Side-chain swaps in a minibinder for tubulin-specific chaperone A

The target is tubulin-specific chaperone A from Micromonospora, possibly a single domain of it: MDSDSEVETLSPEEQAVQDRLLRAREKVSTIQMALNRVEHLLNPDNPYTPAMNTPTVRALLAEVGPGDTAEERRDAMLKLQEKLTLATKEYKAALKEAEEFSS

The starting binder is: SSFLEFLIEMLEIAIKYADLQGYEMAKSNYKNEKKILLEDIAKGYISKKAAKKVRALFKKIEKLMKEFEKKMKKLAGQ

A model of the two together, with the target as the first chain:
């Protein structure tokens, strides 16, 4: 019998907020890594670490489509900056909701 | 923008909300990035001007990491 009197489980509502928070942290990181890739494409002096080339980063890059021209790459950069702004707002919102369960 | 500036923002958010998991993620990313950047500086791939800016960002990040750990110690104490 491995169940004890102090099994800490989250309510379904708290678990949903924690899941959303986890996904939000990963989303902002993914968008930033894709942004770093596009910044490198625009100017090779901008560093880009190959470890940032994950399947999720590649999928996001395919979605925004930086292409081969500077104009296409700048357009992709702007899309990623907008996505990063929105994802950061979602992350902060999830943090505020999580605070309610800590008090 | 640079990955180091992103990590600064993530650390500032982690401090504000006492987000331990966000802090640990930023800390892990910083350790990996710092190692790579220091190797690039040593190999001469980064100019002296850029290296100075990079080292200033290291100092700011490490200050924020100490600030987070101080806040968490305070919260754990009462």
């Amino acid at each position: 019998m491995d169940s004890d009197s102090e099994v800490e489980t989250l309510s379904p509502e708290e678990q949903a907020v924690q899941d959303r928070l986890l996904r939000a942290r990963e989303k902002v990181s993914t968008i930033q890594m894709a942004l770093n890739r596009v910044e490198h494409l625009l100017n090779p002096d901008n560093p880009y670490t190959p470890a940032m080339n994950t399947p999720t980063v590649r999928a996001l890059l395919a979605e925004v489509g930086p292409g081969d021209t500077a104009e296409e790459r700048r357009d992709a950069m702007l899309k990623l900056q907008e996505k990063l702004t929105l994802a950061t707002k979602e992350y902060k919102a999830a943090l505020k909701e999580a605070e309610e369960f800590s008090s | 923008s640079s990955f180091l500036e992103f990590l600064i923002e993530m650390l500032e958010i982690a401090i504000k909300y006492a987000d331990l998991q966000g802090y640990e993620m930023a800390k892990s990313n910083y350790k990996n990035e710092k190692k790579i950047l220091l190797e690039d500086i040593a190999k001469g791939y980064i100019s002296k001007k850029a290296a100075k800016k990079v080292r200033a960002l290291f100092k700011k990040i490490e200050k924020l990491m100490k600030e987070f750990e101080k806040k968490m110690k305070k919260l754990a104490g009462q």

All structures and outcomes here come from computation, with nothing measured by experiment.

Problem. The baseline is the best binder so far, initially the starting design. I can only afford swaps that improve on it. Does glutamine 21 to lysine qualify?

Solution. It qualifies; predicted binding goes up. In the binder's second helix, Gln21 both hydrogen-bonds to and rests against the target's Arg25. Lysine keeps only the packing. Losing a hydrogen bond and adding a like charge hardly explains a gain, but Lys21 joins the baseline.

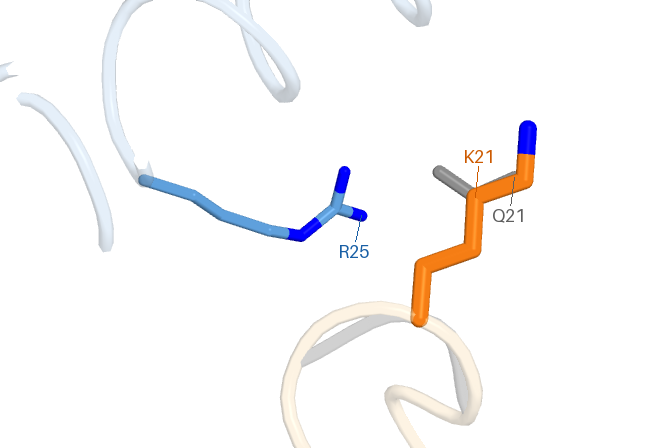
Glutamine 21 to lysine beside the target's Arg25, with the old side chain gray, the new one orange and target residues blue. The close-ups each come from a single predicted structure, whose polar contacts are dashed; the text goes by what most predictions agree on, which may be fewer bonds.

Problem. Would ordering serine 2 to asparagine, glycine 22 to valine and glutamate 33 to leucine give me a better binder?

Solution. No, a far worse one is predicted, with no reliable placement on the target. In the baseline, Ser2 hydrogen-bonds to the target's Gln32, Asn36 and Glu39, Gly22 grazes its Arg25 and Tyr91, and Glu33 hydrogen-bonds to its Thr49. Disturbed polar contacts or crowding by valine could be responsible.

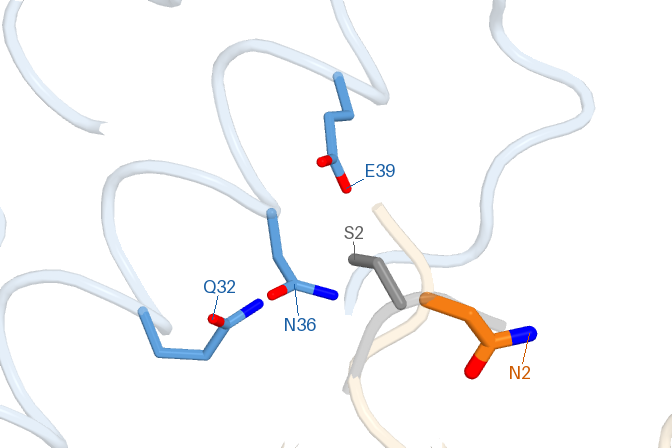
Serine 2 to asparagine, overlaid on the earlier pose, with the target's Gln32, Asn36 and Glu39.

Problem. Relative to the baseline, does isoleucine 13 to phenylalanine bind more tightly or more loosely?

Solution. Far more loosely, by prediction. Ile13, in the binder's first helix, nestles against the target's Tyr91 and Lys92, whereas the variant finds no dependable pose. Both side chains are hydrophobic, so the rigid ring is probably the wrong size or shape.

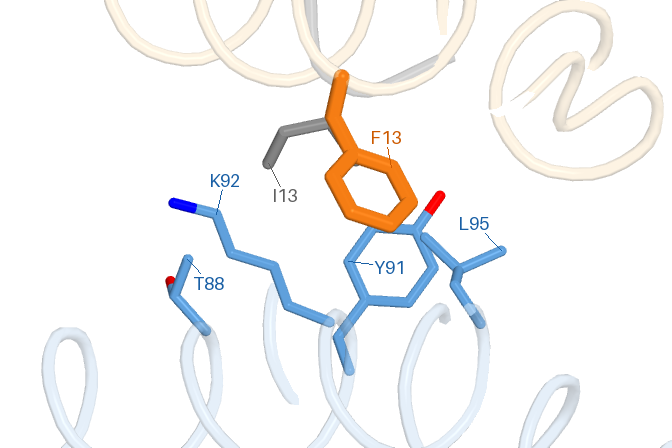
Isoleucine 13 to phenylalanine, overlaid on the earlier pose, with the target's Thr88, Tyr91, Lys92 and Leu95.

Problem. What is the binding outcome of phenylalanine 3 to methionine, lysine 49 to glutamate and lysine 70 to glutamate?

Solution. Improved binding is predicted, and all three swaps enter the baseline. Phe3 lies against the target's Gln32, Met33, Asn36 and Met52; methionine retains only Gln32 and Asn36. The binder's Phe6 trades the target's Ser29 for Leu84, and its Glu33 loses the hydrogen bond to the target's Thr49. Binder positions 49 and 70, in the third helix, make no lasting target contact before or after. Flexible methionine may let the first helix settle better, but no swap can be credited alone.

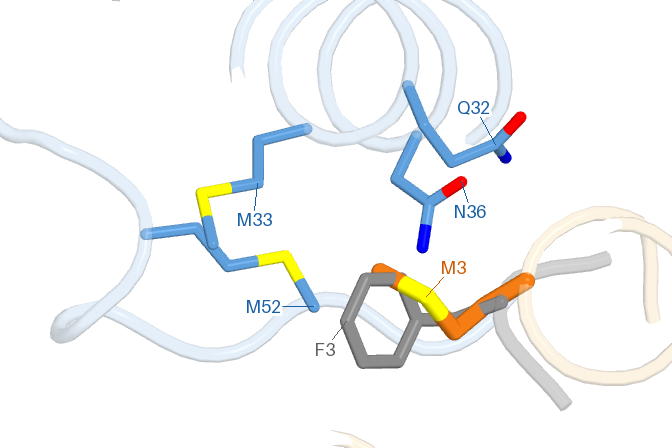
Phenylalanine 3 to methionine, with the target's Gln32, Met33, Asn36 and Met52.

Problem. Could you tell me how binding shifts, if at all, with serine 2 to alanine, methionine 3 to phenylalanine and phenylalanine 6 to leucine?

Solution. Predicted binding shifts sharply downward, and the binder sits differently. Alanine lacks the hydroxyl of Ser2 and makes no lasting contact. Binder residue 3 moves from the target's Gln32 and Asn36 to Leu35 and Gln81, while residue 6 leaves Val28 and Gln32 for Thr85 and Thr88, keeping Leu84. Together, these residues seem to set how the first helix lies.

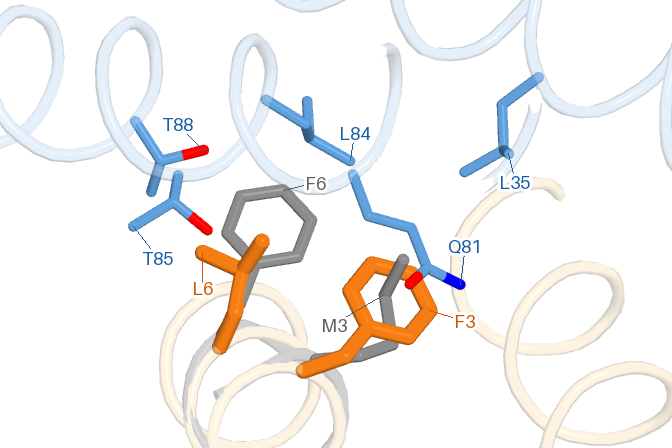
Phenylalanine 6 to leucine and methionine 3 to phenylalanine, with the old binder overlaid on the new pose, beside the target's Leu35, Gln81, Leu84, Thr85 and Thr88.

Problem. My budget covers only improvements. Does combining phenylalanine 6 to tryptophan, tyrosine 17 to asparagine and glutamate 24 to arginine qualify?

Solution. It doesn't; predicted binding falls steeply, and no trustworthy pose emerges. The baseline's Phe6 fits against the target's Val28, Gln32 and Leu84, its Tyr17 covers Leu95, Lys96 and Glu99, and its Glu24 has no stable contact. Tryptophan may be too bulky and asparagine too short, though their effects cannot be separated.

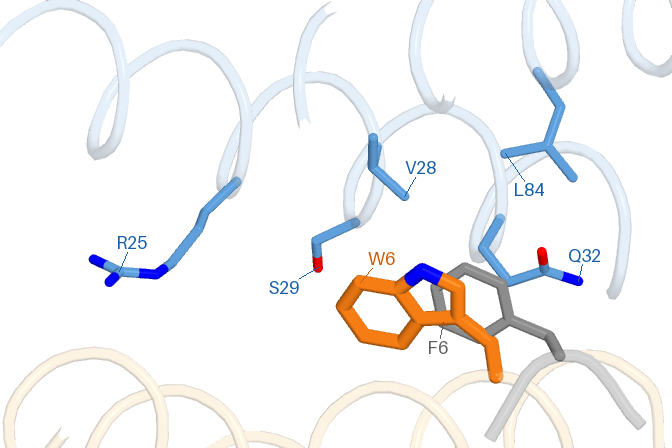
Phenylalanine 6 to tryptophan, with the target's Arg25, Val28, Ser29, Gln32 and Leu84.

Problem. Would ordering glutamate 24 to lysine alone get me a better binder?

Solution. No, the prediction is a far worse one. Neither side chain at this second-helix position holds a target contact, so contacts do not explain the loss. The charge reversal may act indirectly, and could also have contributed when arginine stood here.

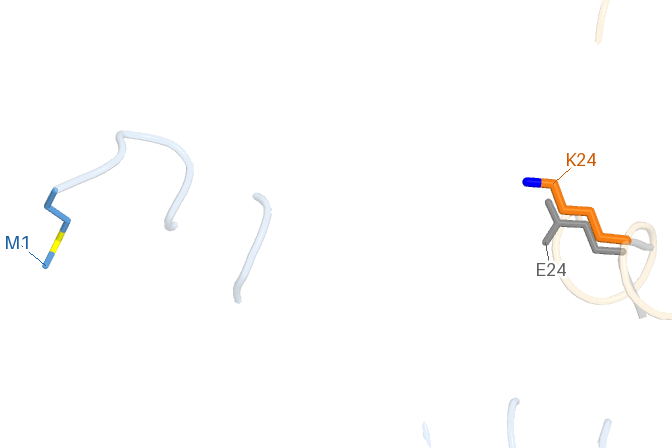
Glutamate 24 to lysine, with the target's Met1.

Problem. Is the variant with isoleucine 13 to valine and glutamate 33 to methionine tighter or looser than the baseline?

Solution. Much looser, as modelled. Valine still meets the target's Tyr91 and Lys92, though with less bulk. Met33 of the binder leans on the target's Pro47, which Glu33 only brushed. Elsewhere, the binder's Ser2 loses its hydrogen bonds to the target's Gln32 and Asn36. Either swap might have unsettled the first helix.

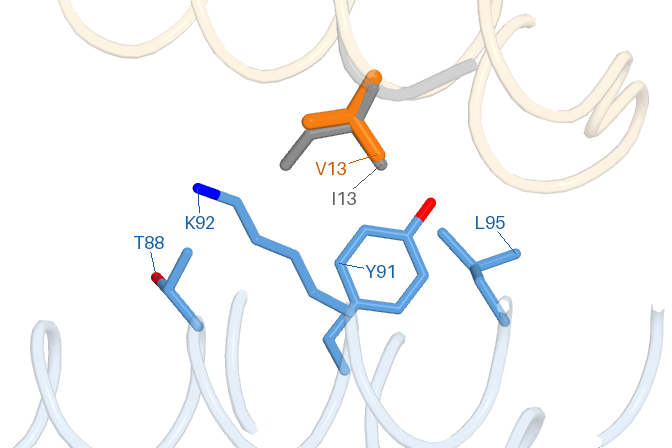
Isoleucine 13 to valine, with the target's Thr88, Tyr91, Lys92 and Leu95.

Problem. How would you characterise the effect of serine 2 to threonine, tyrosine 17 to methionine and asparagine 29 to lysine?

Solution. Predicted binding is severely impaired, with no credible pose. Threonine keeps a hydroxyl, but its methyl may crowd the site where Ser2 bonds to the target's Gln32, Asn36 and Glu39. Methionine lacks the flat ring that Tyr17 lays over the target's Leu95, Lys96 and Glu99. The binder's Asn29 only skimmed the target's Ser29 and Met33. Any of these swaps could contribute.

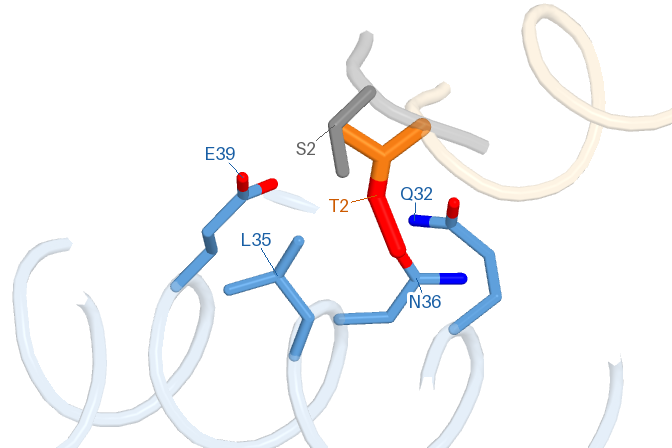
Serine 2 to threonine, with the target's Gln32, Leu35, Asn36 and Glu39.

Problem. Which way does binding shift, if at all, with phenylalanine 6 to methionine, methionine 10 to glutamine and aspartate 19 to alanine?

Solution. Far downward, by prediction, leaving the pose uncertain. Besides losing the Phe6 ring, the binder turns polar where Met10 rests on the target's Tyr91. Its loop residue Asp19 forms a salt bridge with the target's Arg25, hydrogen-bonds to Tyr91 and touches Leu95; alanine can supply neither polar interaction. Each loss is a plausible cause.

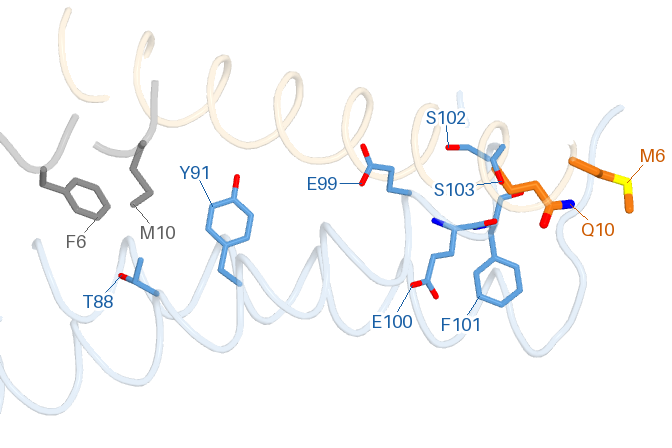
Phenylalanine 6 to methionine and methionine 10 to glutamine, overlaid on the earlier pose, with the target's Thr88, Tyr91 and Glu99 through Ser103.

Problem. If I pay only for gains, does phenylalanine 6 to threonine with tyrosine 17 to asparagine qualify?

Solution. It doesn't; computed binding drops heavily, and the binder has no settled position. Small polar side chains replace the rings that meet the target's Val28 and Leu84 near one end of the first helix and Leu95 at the other, probably burying too little surface.

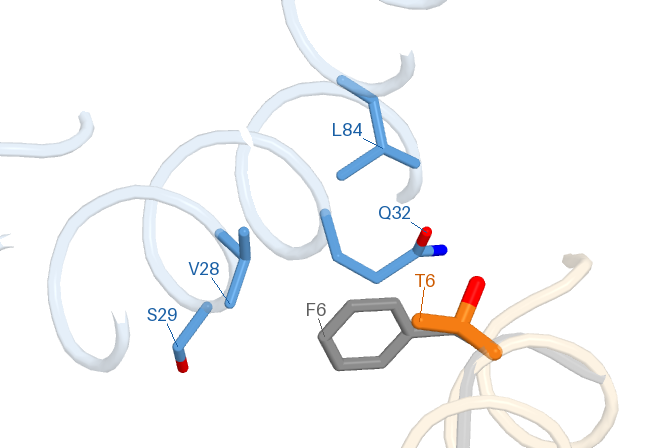
Phenylalanine 6 to threonine, overlaid on the earlier pose, with the target's Val28, Ser29, Gln32 and Leu84.

Problem. Would ordering aspartate 40 to glycine with phenylalanine 58 to methionine give me a better binder?

Solution. Yes, a better one is predicted, and it becomes the baseline. The binder's Asp40, in the second helix, only grazed the target's Pro47; glycine has no lasting contact, nor does either residue at third-helix position 58. However, the binder's Ser1 and Ser2 gain backbone hydrogen bonds to the target's Asn46 and Glu39 respectively, while Ser2 loses its bond to Asn36. The pair may help indirectly by reseating the binder's amino terminus.

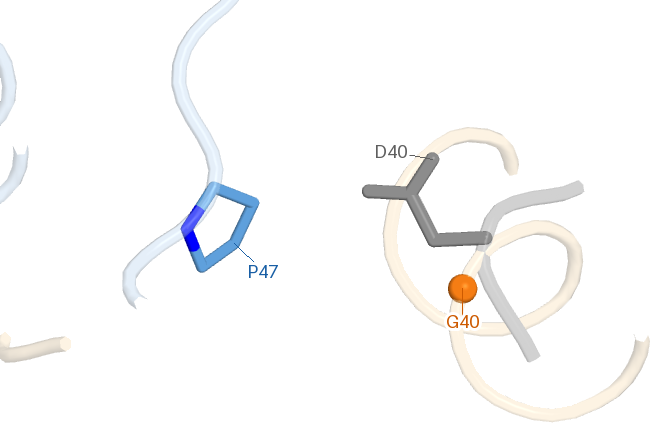
Aspartate 40 to glycine, with the target's Pro47.

Problem. Do methionine 3 to glutamine, glutamate 9 to tyrosine and lysine 21 to arginine make a tighter or a looser binder?

Solution. A much looser one is expected. Gln3 hydrogen-bonds to the target's Asn36, replacing methionine's packing there and on Gln32. Tyr9 rests on the target's Thr88, which glutamate scarcely reached. Arg21 brings its charge close to the target's Arg25, a likely repulsion that lysine may avoid. The new backbone bonds of the binder's Ser1 and Ser2 disappear, as does its Phe6 contact with the target's Leu84. The added contacts apparently cannot compensate.

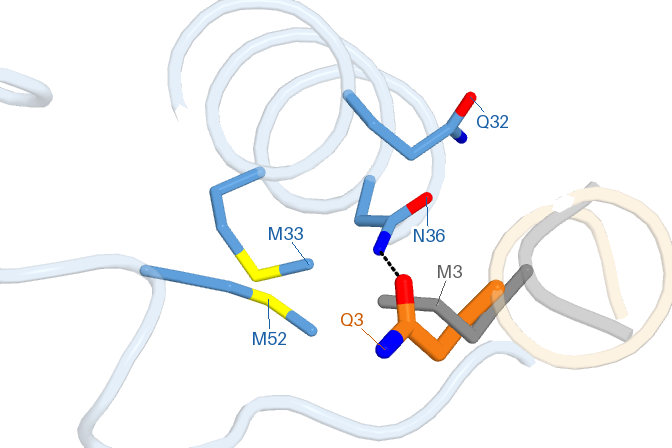
Methionine 3 to glutamine, with the target's Gln32, Met33, Asn36 and Met52.

Problem. What is the binding outcome of aspartate 19 to tyrosine?

Solution. Greatly impaired binding is predicted, without a convincing pose. Tyrosine is bulky and cannot replace the salt bridge to the target's Arg25. Since alanine here also accompanied a large loss, the small carboxylate linking the target's Arg25 and Tyr91 is probably what matters.

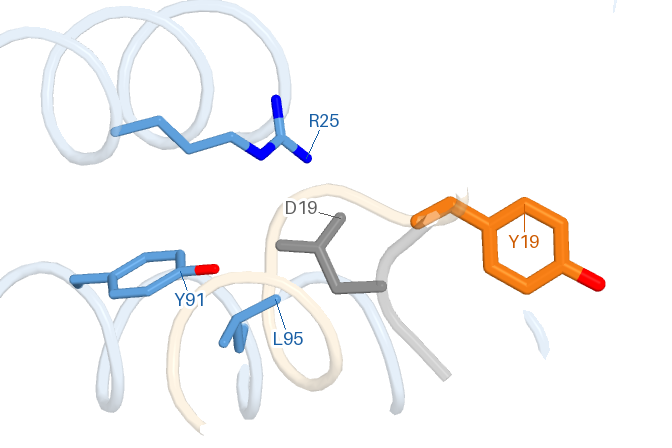
Aspartate 19 to tyrosine, overlaid on the earlier pose, with the target's Arg25, Tyr91 and Leu95.

Problem. Could you say how binding shifts with glycine 22 to alanine and glutamate 33 to phenylalanine?

Solution. Predicted binding shifts downward. Like glycine, Ala22 just skims the target's Arg25 and Tyr91. Phe33 settles on the target's Pro47 and Met52, where glutamate made little contact. Meanwhile, the binder's Phe6 loses the target's Leu84 and its Tyr17 loses Lys96, suggesting that added bulk on the second helix disturbs the first.

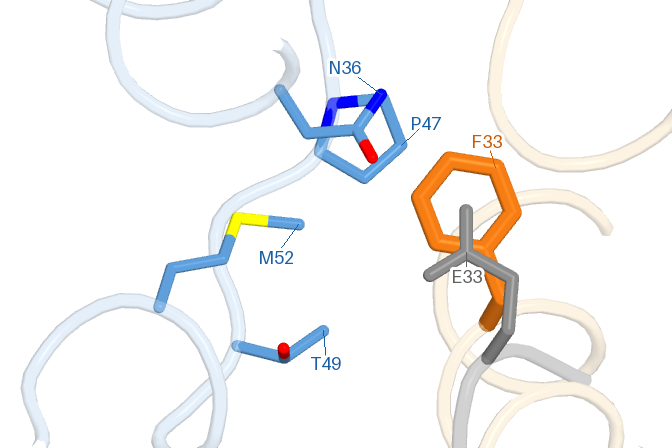
Glutamate 33 to phenylalanine, with the target's Asn36, Pro47, Thr49 and Met52.

Problem. I have budget only for stronger binders. Does phenylalanine 6 to leucine with isoleucine 13 to leucine qualify?

Solution. It doesn't; predicted binding goes far down and the pose shifts. Leu6 keeps the target's Gln32 and Leu84 but loses Val28, while Leu13 keeps Tyr91 and Lys92. The binder's Met3 and Met10 pick up the target's Leu35 and Val28 respectively, but its Ser1 and Ser2 lose hydrogen bonds to Asn46, Gln32 and Glu39. Hydrophobicity without the matching shape seems insufficient.

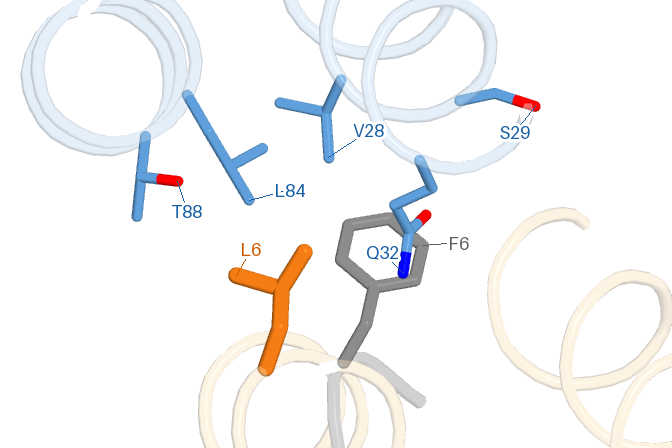
Phenylalanine 6 to leucine, with the target's Val28, Ser29, Gln32, Leu84 and Thr88.

The best design comes from the twelfth round and is predicted to bind far better than the start, with a confidently modelled interface. It carries glutamine 21 to lysine, phenylalanine 3 to methionine, lysine 49 to glutamate, lysine 70 to glutamate, aspartate 40 to glycine and phenylalanine 58 to methionine.

Its sequence is: SSMLEFLIEMLEIAIKYADLKGYEMAKSNYKNEKKILLEGIAKGYISKEAAKKVRALMKKIEKLMKEFEEKMKKLAGQ

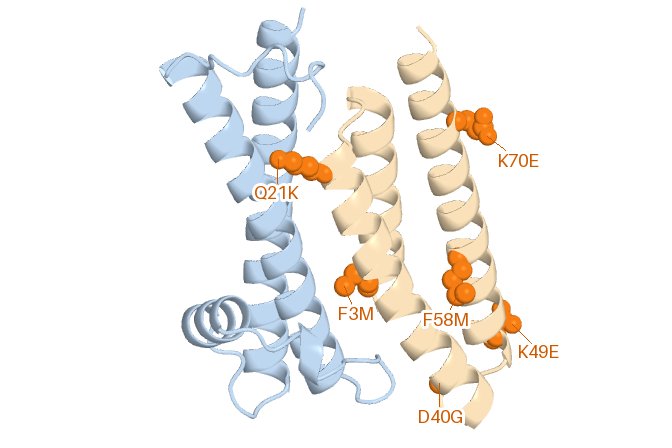
The final complex, with the target pale blue, the binder pale orange and side chains that differ from the start as orange spheres.

The predictions favor a closely fitted first helix on the binder. Its Ser1 and small, polar Ser2 hydrogen-bond to the target's Asn46, Gln32 and Glu39, with flexible Met3 against Gln32 and Asn36. An aromatic Phe6 spans the target's Val28, Gln32 and Leu84, hydrophobic Met10 and branched Ile13 meet Tyr91, and the Tyr17 ring covers Leu95, Lys96 and Glu99. In the binder's loop, acidic Asp19 links the target's Arg25 and Tyr91. On its second helix, the long chains of Lys21 and Met25 flank the target's Arg25, while hydrophobic Ile36 and Leu37 rest on the loop around Pro47.

On the binder, the predictions argue most directly against a ring at position 13, tyrosine at 19 and lysine at 24. From combined swaps only, they also discourage replacing Ser2, Phe6 or Tyr17, enlarging Gly22, placing arginine at 21 and making position 33 hydrophobic.